Interviewer: The target is a site-specific integrase/recombinase from Bradyrhizobium, possibly just one domain of it, and the binder is an antibody Fv.

Target sequence: MILTDRLCEKRVAQRTKFYDRKCPGLYVSITAAGVATFSFKFTDRQTGKQRTGWLGIYNPETFTVEDARSKVYGLKAMGARPWPRPSATRRL

Starting design: VH: QVQLVQSGAEVKKPGASVKVSCKGSGYTFTKYYMHWVRQAPGQRLEWIGEINPKNDETKYNQKFKGRVTLTVDISASTAYMELSSLRSEDTAVYYCARFSTGEPPFGFDIWGQGTLVTVSS VL: DVVMTQSPLSLPVTPGEPASISCRSSQSLFDEYPDKSLNWYLQKPGQSPQLLIYGASNRASGVPDRFSGSGSGTDFTLKISRVEAEDVGVYYCMQIEYSPLTFGQGTKVEIK

Here is the predicted structure of the unmutated complex.
């Protein structure tokens, strides 16, 4: 699907991921309480393995779908290296 | 300065309805979901439901299906919970609480003072 | 509904000594992002609940560093390193992973 800010405000019964068709690899994960987090799946060029990088938390004033797309596009343009994954208890 | 102020205590008979208000101040009312939680005497906290003030979208605990209605008046920065067909087990303190989704603490960071609703036969 | 189970339900403590409260969920609380879907609240006598810990381990604003939280999956712990008289009240865990949102039974902490 194409991600929108309205989708990021959707209420779900349990944690659900939605992938963006406009920005391949970008997805949002939404909890039942409505916390929406953007991540980006990419292939590590050195190992060939899929990796996931944390981008930020949806906020209609400070970090929108378009902000998440822009961050991904910037990383792709720079040939970005893999990010470390946030810990099980904390983001970077 | 951020606070939620609820309407006063209510005494009701079984079968009646009650409407509790929750006025927010010191913050942008439409930026946060409003939740309602109740606590019967000596019992655990129980989630009733939530409302998005921006668009009036609601989600209810199925336990209260058909008996609870959540509404907001944005111009008054006030949320309302109406519970109908009251029973004695609905005797509880009813709280409103806002939920932070876009930034820490991702939880109920501000609660109203509570409204005691007593249902007596 | 996801059942949250606390232990102990009553916890008499001597001031200055540590306290520990367990919370278990009937289903895993996945911790991908942001943080873990487990919060802790304190309800002091005659007051509304107040947020202590979010994301299982992060202290809310103004919460003293004697409070700490840990755990993942189904098992979570709240610790108070040195209990003070102002810490009396009922402690609740709450999960935010699944709808409906659910609380534990509460753990009453009191001075003995």
């Amino acid at each position: 699907m194409i991600l929108t800010d309205r989708l990021c405000e959707k209420r779900v019964a349990q944690r659900t991921k939605f992938y963006d068709r406009k920005c391949p690899g970008l997805y949002v994960s939404i909890t039942a309480a409505g916390v929406a987090t953007f991540s980006f799946k990419f292939t590590d060029r050195q190992t060939g393995k899929q990796r996931t990088g944390w981008l930020g938390i949806y906020n209609p004033e400070t970090f929108t779908v378009e902000d998440a797309r822009s961050k991904v596009y910037g990383l792709k343009a720079m040939g970005a290296r893999p990010w470390p994954r946030p810990s099980a208890t904390r983001r970077l | 300065q951020v606070q939620l102020v609820q309407s006063g205590a209510e005494v009701k008979k079984p079968g009646a309805s009650v409407k509790v208000s929750c006025k927010g101040s010191g913050y942008t009312f439409t930026k946060y979901y409003m939740h309602w939680v109740r606590q019967a005497p000596g019992q655990r906290l129980e989630w009733i439901g939530e409302i998005n003030p921006k668009n009036d979208e609601t989600k209810y605990n199925q336990k209260f299906k058909g008996r609870v209605t959540l509404t907001v008046d944005i111009s008054a920065s006030t949320a309302y919970m109406e519970l109908s067909s009251l029973r004695s087990e609905d005797t509880a303190v009813y709280y409103c609480a806002r939920f932070s989704t876009g930034e820490p603490p991702f939880g109920f960071d501000i609660w109203g003072q509570g409204t005691l609703v007593t249902v007596s036969s | 509904d996801v059942v949250m189970t606390q232990s102990p339900l009553s916890l008499p403590v001597t001031p200055g000594e540590p306290a520990s409260i367990s919370c278990r969920s009937s289903q895993s609380l996945f911790d991908e992002y942001p943080d873990k879907s487990l919060n802790w609240y304190l309800q002091k006598p005659g007051q509304s609940p107040q947020l202590l810990i979010y994301g299982a381990s992060n202290r809310a604003s103004g919460v003293p560093d004697r409070f700490s939280g840990s755990g993942s999956g189904t098992d979570f712990t709240l610790k108070i390193s040195r209990v003070e008289a102002e810490d009396v009240g009922v402690y609740y865990c709450m999960q935010i992973e699944y709808s409906p949102l659910t609380f534990g039974q509460g753990t009453k902490v009191e001075i003995k």

Where is the site?

Designer: It spans several target strands, adjoining loops such as Arg11 to Arg15, and Glu9 in a helix. Every structure and binding effect here is computed rather than measured. Numbering is sequential along each chain, with no antibody scheme. Each mutant is made from and compared with the best design so far, and its edits carry forward only if it ranks higher.

Interviewer: Is binding stronger or weaker with heavy-chain p.Glu50Phe?

Designer: Weaker, by prediction. In CDR-H2, Glu50 lies against target Arg11 and forms a salt bridge with it. The mutant has no reliable pose, but phenylalanine cannot supply that negative charge, which probably accounts for the loss.

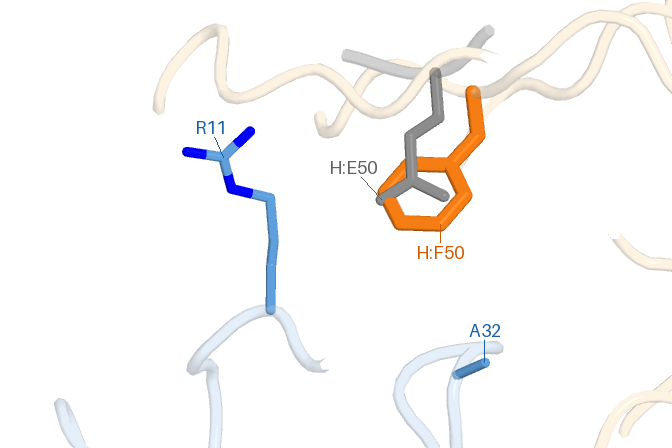
Heavy-chain p.Glu50Phe, with the old side chain gray, the new one orange, and target Arg11 and Ala32 blue. In every panel, a dashed line is a polar contact in that particular model; the text goes by what most predictions agree on, which may be fewer bonds.

Interviewer: How does heavy-chain p.Glu50Gln look with light-chain p.Glu32Gln?

Designer: Poor; predicted binding deteriorates. Heavy-chain Glu50 pairs with target Arg11, and Glu32 in CDR-L1 with target Lys17. Glutamine preserves size but removes charge, so the salt bridges may matter, though the new contacts are uncertain and the edits cannot be separated.

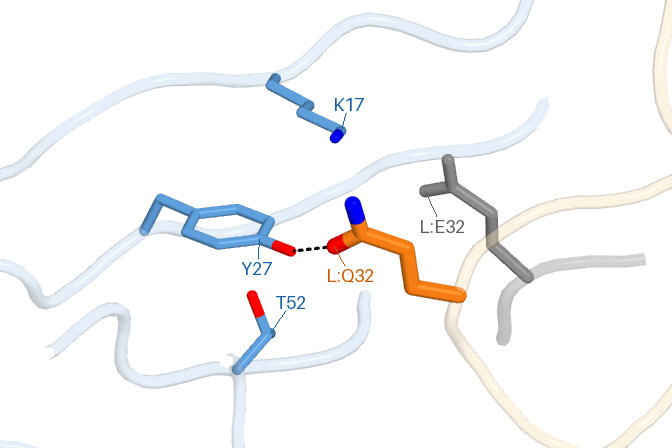
Light-chain p.Glu32Gln beside target Lys17, Tyr27 and Thr52.

Interviewer: Is a mutant with light-chain p.Pro34Leu, p.Ser37Arg and p.Ser99Asp worth pursuing?

Designer: No, it is predicted to bind far worse. In CDR-L1, Pro34 grazes target Thr37 and Ile57, and Ser37 grazes target Arg15 and Thr31. Ser99 in CDR-L3 shares a backbone hydrogen bond with target Ala13. With no dependable pose, a loosened loop or repulsion between arginines is only conjecture.

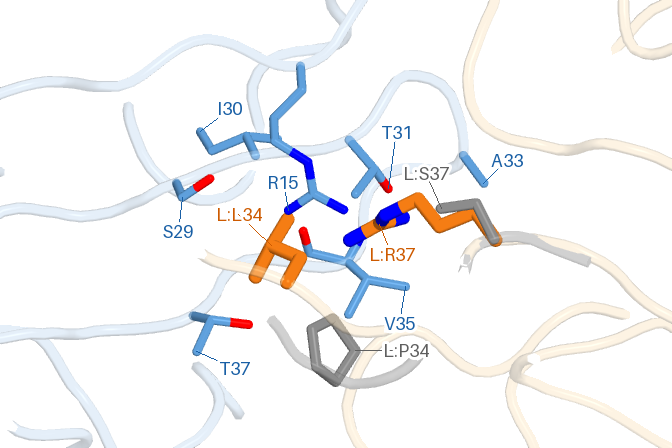
Light-chain p.Pro34Leu and p.Ser37Arg laid onto the earlier pose, near target Arg15, Thr31 and Thr37.

Interviewer: Stronger or weaker for heavy-chain p.Phe106Lys with light-chain p.Phe30Tyr and p.Asn58Gln?

Designer: Weaker in the model. Phe106 in CDR-H3 rests on target Val35 and Ile57, a hydrophobic patch likely to disfavor lysine. Light-chain Phe30 only brushes target Arg15, and Asn58 in CDR-L2 has no consistent contact. Where the replacements settle is unclear.

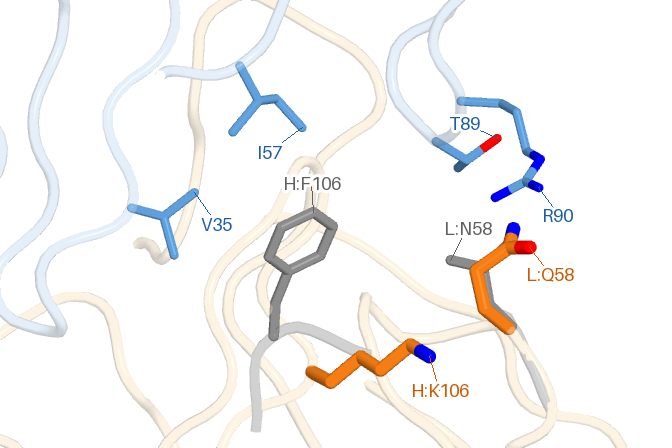
Heavy-chain p.Phe106Lys and light-chain p.Asn58Gln laid onto the earlier pose, with target Val35, Ile57, Thr89 and Arg90.

Interviewer: How do heavy-chain p.Thr101Val and p.Gly102Gln look with light-chain p.Ser99Tyr?

Designer: Very poor; predicted binding falls sharply. In CDR-H3, Thr101 sits against target Gly34 and the Gly102 backbone hydrogen-bonds to target Asn59. Light-chain Ser99 lies close to target Ala13, where tyrosine might not fit, but no trustworthy pose emerges to show the cause.

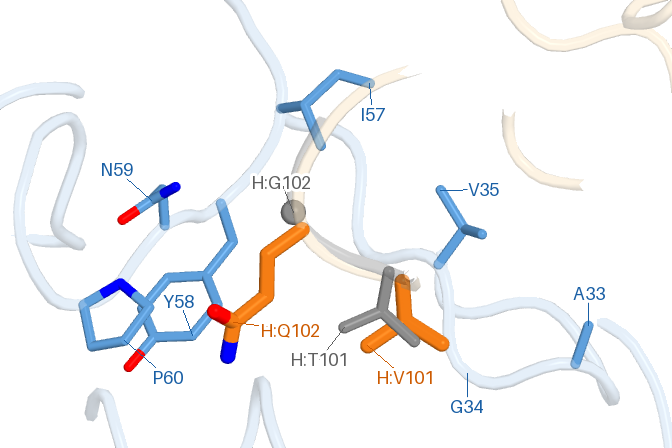
Heavy-chain p.Thr101Val and p.Gly102Gln near target Gly34, Tyr58 and Asn59.

Interviewer: Is heavy-chain p.Phe106Tyr worth pursuing?

Designer: Not for binding, which is predicted to stay about the same. Either ring covers target Val35 and Ile57. Elsewhere, light-chain Glu32 gains a hydrogen bond to target Tyr27, while heavy-chain Lys59 stops packing against target Arg11. Phenylalanine stays.

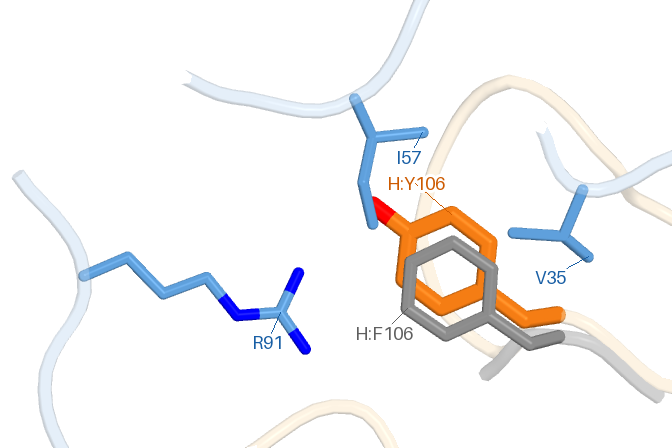
Heavy-chain p.Phe106Tyr beside target Val35, Ile57 and Arg91.

Interviewer: Pick the word for heavy-chain p.Thr101Ile with light-chain p.Asp31Leu and p.Tyr33Phe: stronger or weaker?

Designer: Much weaker, as computed. Beforehand, heavy-chain Thr101 meets target Gly34, light-chain Tyr33 leans on target Trp54, and light-chain Asp31 has no regular partner. All three edits reduce polarity, but the mutant cannot be placed confidently, so contacts leave the drop unexplained.

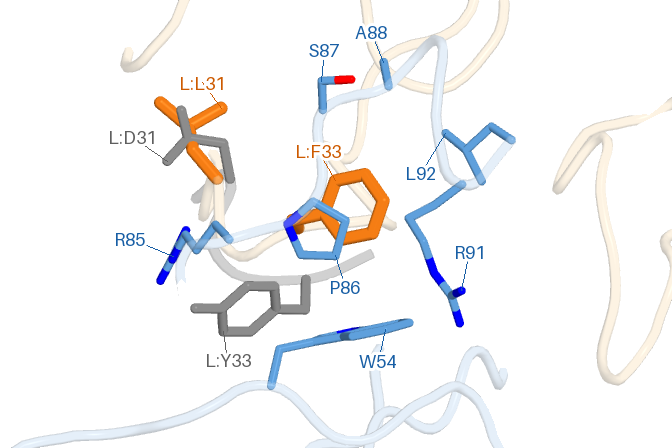
Light-chain p.Tyr33Phe and p.Asp31Leu near target Trp54, Arg85 and Pro86.

Interviewer: How does heavy-chain p.Gly102Tyr look with light-chain p.Tyr33Asp?

Designer: Promising: predicted binding improves, and both edits carry forward. Heavy-chain Tyr102 keeps the backbone bond to target Asn59, spreads over Glu9, Tyr58, Asn59 and Pro60, and hydrogen-bonds to Glu9. Light-chain Asp33 trades packing on target Trp54 for a salt bridge to Lys17 and hydrogen bonds to Tyr27 and Ser29. A ring covering surface that glycine cannot reach and an acid finding polar partners could both contribute.

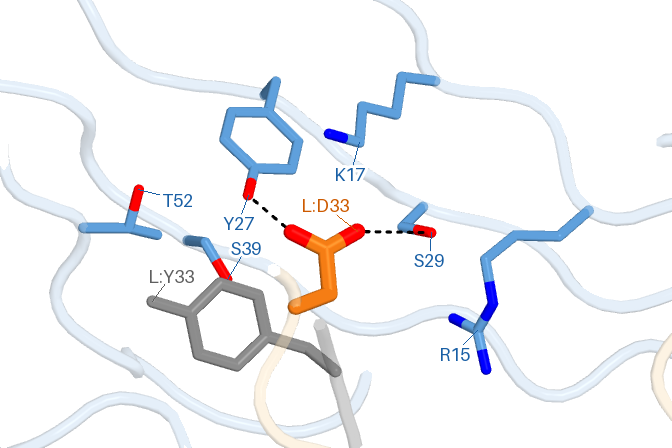
Light-chain p.Tyr33Asp near target Lys17, Tyr27 and Ser29, with the old binder laid onto the new pose.

Interviewer: Is light-chain p.Asp35Tyr worth pursuing?

Designer: Yes, it is predicted to bind better, and it is kept. Asp35 in CDR-L1 hydrogen-bonds to target Thr37 and, through its backbone, to Arg15, whereas tyrosine makes no lasting contact. Light-chain Asp33 takes over target Thr37 and releases Tyr27, and light-chain Ser37 loses its bond to target Arg15. Removing one of several neighboring acids may help the loop settle, but the contacts don't clearly explain the gain.

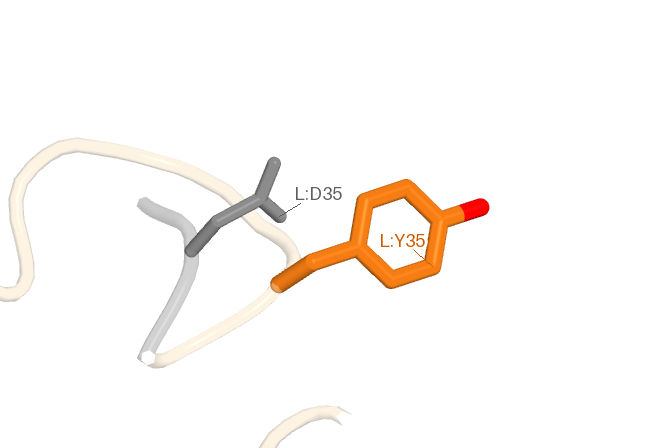
Light-chain p.Asp35Tyr, with the old binder laid onto the new pose and no target residue close enough to draw.

Interviewer: In this background, is heavy-chain p.Phe106Tyr stronger or weaker?

Designer: Neither; modelled binding is about equal, so phenylalanine remains. Tyrosine again covers target Val35 and Ile57. Light-chain Ser37 and Ile96 gain hydrogen bonds to target Arg15 and Thr31 respectively, while heavy-chain Tyr102 loses its bond to target Glu9.

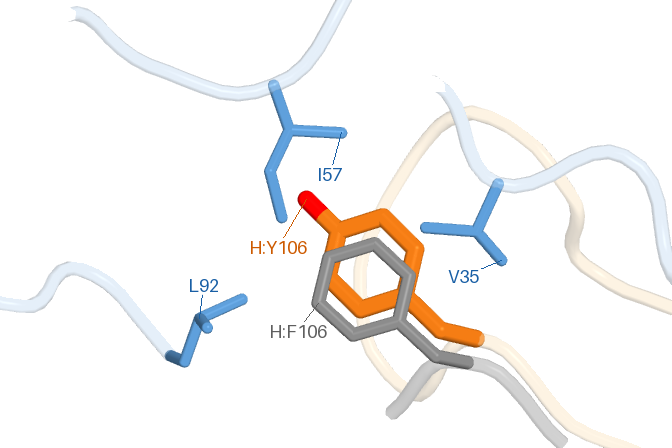
Heavy-chain p.Phe106Tyr beside target Val35, Ile57 and Leu92.

Interviewer: How does heavy-chain p.Ser100Tyr look with light-chain p.Phe30Asp and p.Tyr35Ile?

Designer: Promising: computed binding improves, making this the best design so far. Unlike the tyrosine it replaces, light-chain Ile35 nestles against target Trp54 and Ile57, a plausible hydrophobic gain. Heavy-chain position 100 goes from no stable contact to skimming target Asn59. Light-chain position 30 gives up packing on target Arg15, which gains hydrogen bonds to light-chain Ser37 and Glu97. No edit can take the credit alone.

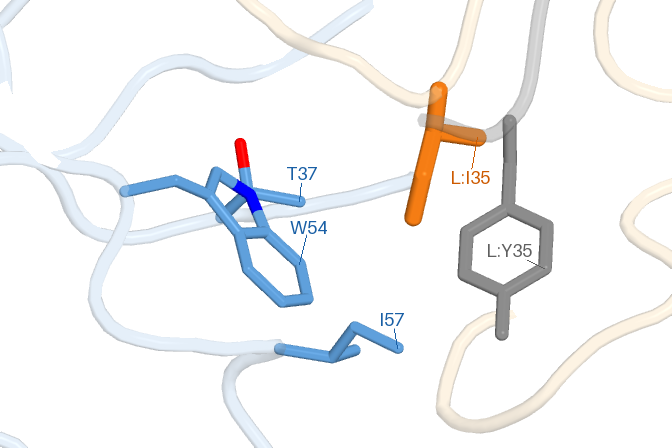
Light-chain p.Tyr35Ile beside target Thr37, Trp54 and Ile57.

Interviewer: Are light-chain p.Ile96Ser and p.Tyr98Phe worth pursuing together?

Designer: Not for binding; the prediction is essentially unchanged, and neither is kept. In CDR-L3, Ser96 loses isoleucine's packing on target Ala33 but preserves the backbone bond, and Phe98 meets target Gln14 as tyrosine does. The isoleucine's bulk and the tyrosine's hydroxyl seem dispensable.

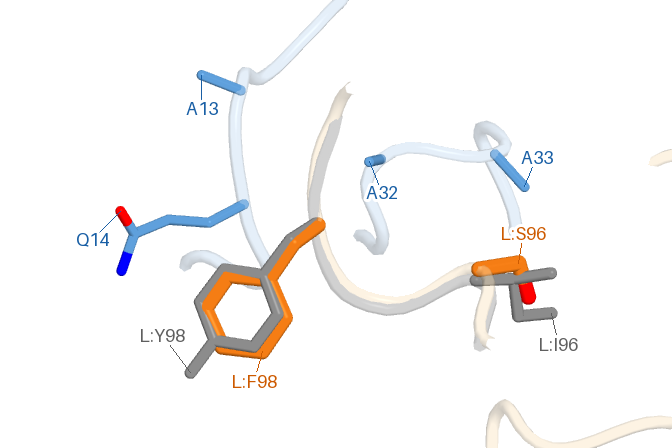
Light-chain p.Ile96Ser and p.Tyr98Phe near target Gln14 and Ala33.

Interviewer: Stronger or weaker for heavy-chain p.Thr101Asn with light-chain p.Glu32Ser and p.Asp33Ile?

Designer: Weaker, the prediction says. In the best design so far, light-chain Asp33 forms a salt bridge with target Arg15 and hydrogen bonds with Thr37 and Trp54; isoleucine merely rests on Trp54. Light-chain Ser32 loses glutamate's hydrogen bond to target Thr52. Heavy-chain Asn101 still meets target Gly34, so the lost polar contacts are the likelier cause.

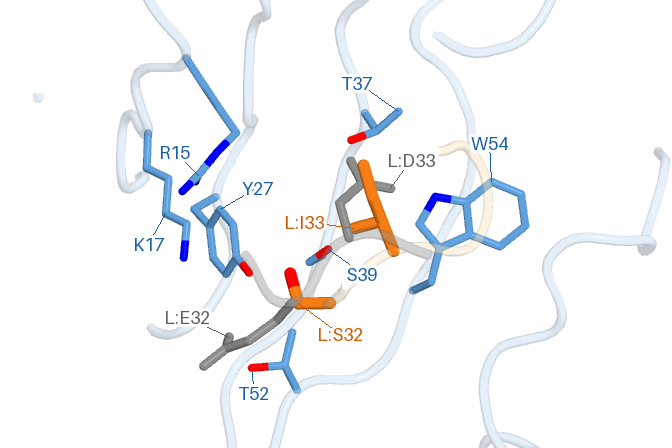
Light-chain p.Asp33Ile and p.Glu32Ser near target Arg15, Thr37, Thr52 and Trp54.

Interviewer: How do heavy-chain p.Lys59Phe and p.Tyr102Ala look?

Designer: Very poor; modelled binding deteriorates greatly. Lys59 in CDR-H2, despite sitting near the like-charged target Arg11, hydrogen-bonds to the target backbone at Val12 and Ala32, which phenylalanine cannot do. Heavy-chain Ala102 reaches only target Asn59, leaving Glu9, Tyr58 and Pro60. Both losses probably count.

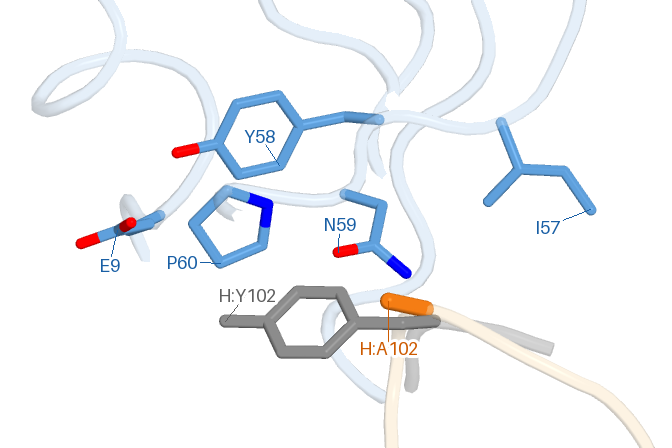
Heavy-chain p.Tyr102Ala beside target Glu9, Tyr58, Asn59 and Pro60.

Interviewer: Is the mutant with heavy-chain p.Tyr33Trp, p.Thr101Ile and p.Tyr102Val worth pursuing?

Designer: No, it is expected to bind far worse. In CDR-H1, Tyr33 packs against and hydrogen-bonds to target Arg11, while tryptophan meets target Gly34 instead. Heavy-chain Ile101 adds contact with target Val35, but heavy-chain Val102 retains only target Asn59. Several light-chain hydrogen bonds also disappear, and new contacts elsewhere apparently fail to compensate.

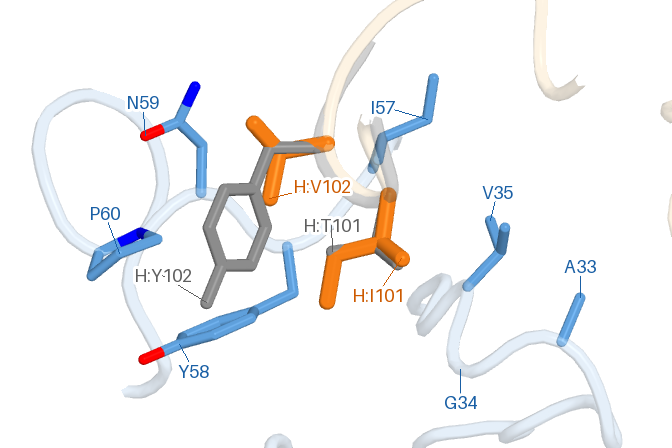
Heavy-chain p.Tyr102Val and p.Thr101Ile near target Gly34, Val35 and Asn59.

Interviewer: Which word fits heavy-chain p.Phe106Thr with light-chain p.Ser99Asp, stronger or weaker?

Designer: Weaker, as modelled. The smaller threonine reaches target Val35 but no longer Ile57. Light-chain Asp99 preserves serine's contacts with target Ala13, and light-chain Glu32 gains a salt bridge to target Lys41. That points to lost hydrophobic coverage, without isolating it.

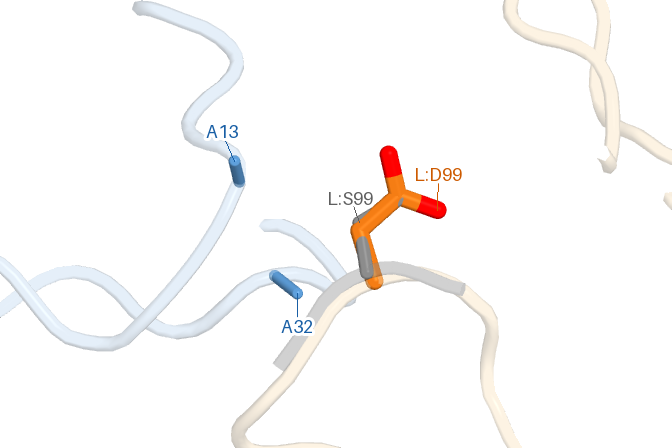
Light-chain p.Ser99Asp beside target Ala13 and Ala32.

Interviewer: How does heavy-chain p.Tyr102Gly look with light-chain p.Asp33Tyr?

Designer: Very poor; predicted binding drops steeply with these starting residues restored. Glycine offers only a backbone bond to target Asn59 in place of the ring's broad contact. Light-chain Tyr33 lies against target Arg15 and Ser29, without aspartate's salt bridge or hydrogen bonds.

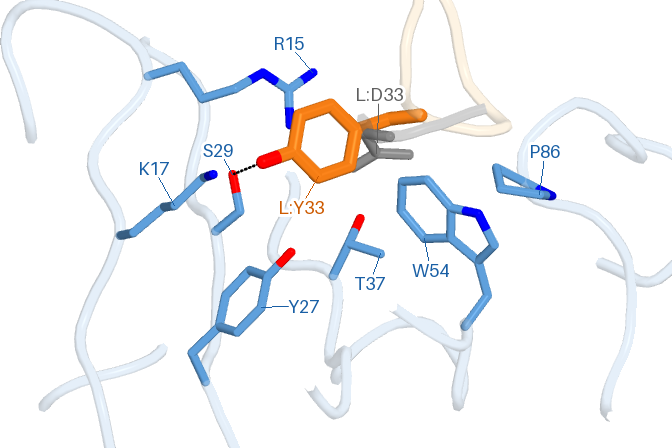
Light-chain p.Asp33Tyr near target Arg15, Ser29, Thr37 and Trp54.

Interviewer: Is light-chain p.Asp33Tyr worth pursuing alone?

Designer: No, it is predicted to bind worse. Packing against target Arg15, Tyr27 and Ser29 seems a poor exchange for the salt bridge to Arg15 and hydrogen bonds to Thr37 and Trp54. The drop is smaller than when heavy-chain Tyr102 goes too, suggesting that each residue contributes.

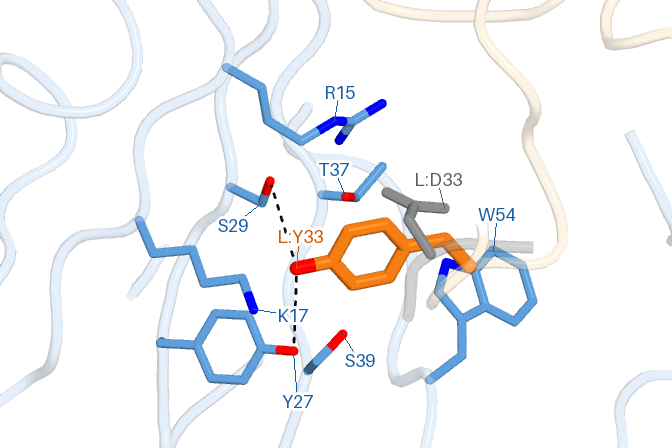
Light-chain p.Asp33Tyr beside target Arg15, Tyr27 and Ser29.

Interviewer: Which design is best overall?

Designer: The one carrying heavy-chain p.Ser100Tyr and p.Gly102Tyr with light-chain p.Phe30Asp, p.Tyr33Asp and p.Asp35Ile. Its predicted binding is far better than the starting design's, and its interface is modelled with confidence.

Final design: VH: QVQLVQSGAEVKKPGASVKVSCKGSGYTFTKYYMHWVRQAPGQRLEWIGEINPKNDETKYNQKFKGRVTLTVDISASTAYMELSSLRSEDTAVYYCARFYTYEPPFGFDIWGQGTLVTVSS VL: DVVMTQSPLSLPVTPGEPASISCRSSQSLDDEDPIKSLNWYLQKPGQSPQLLIYGASNRASGVPDRFSGSGSGTDFTLKISRVEAEDVGVYYCMQIEYSPLTFGQGTKVEIK

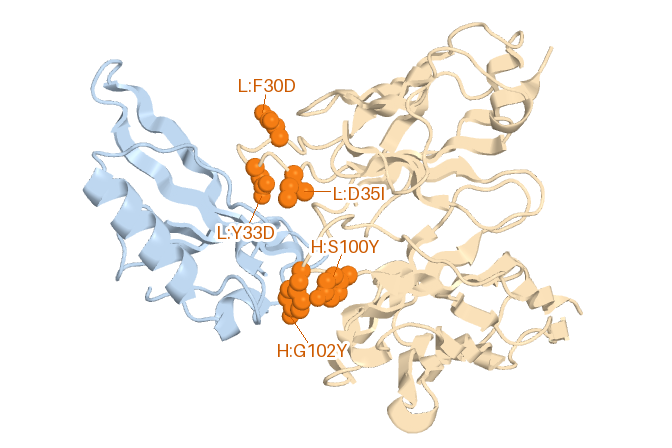
The whole final complex, with the target pale blue, the binder pale orange and side chains that differ from the start as orange spheres.

Interviewer: What does this target want from a binder?

Designer: The predictions favor acids facing its arginines: heavy-chain Glu50 at target Arg11, and light-chain Asp33, alongside Glu97, at target Arg15. They also favor rings in CDR-H3: tyrosine at heavy-chain 102, spanning target Glu9 and Tyr58 to Pro60, and phenylalanine or tyrosine at heavy-chain 106, covering target Val35 and Ile57.

On evidence from combined edits only, they favor hydrophobic light-chain Ile35 against target Trp54 and Ile57, with heavy-chain Tyr33 and Lys59 and light-chain Ser99 hydrogen-bonding along target Arg11 to Ala13. They disfavor removing the charge at heavy-chain 50 or light-chain 33, shrinking heavy-chain 102, and putting a charged or small polar side chain at heavy-chain 106.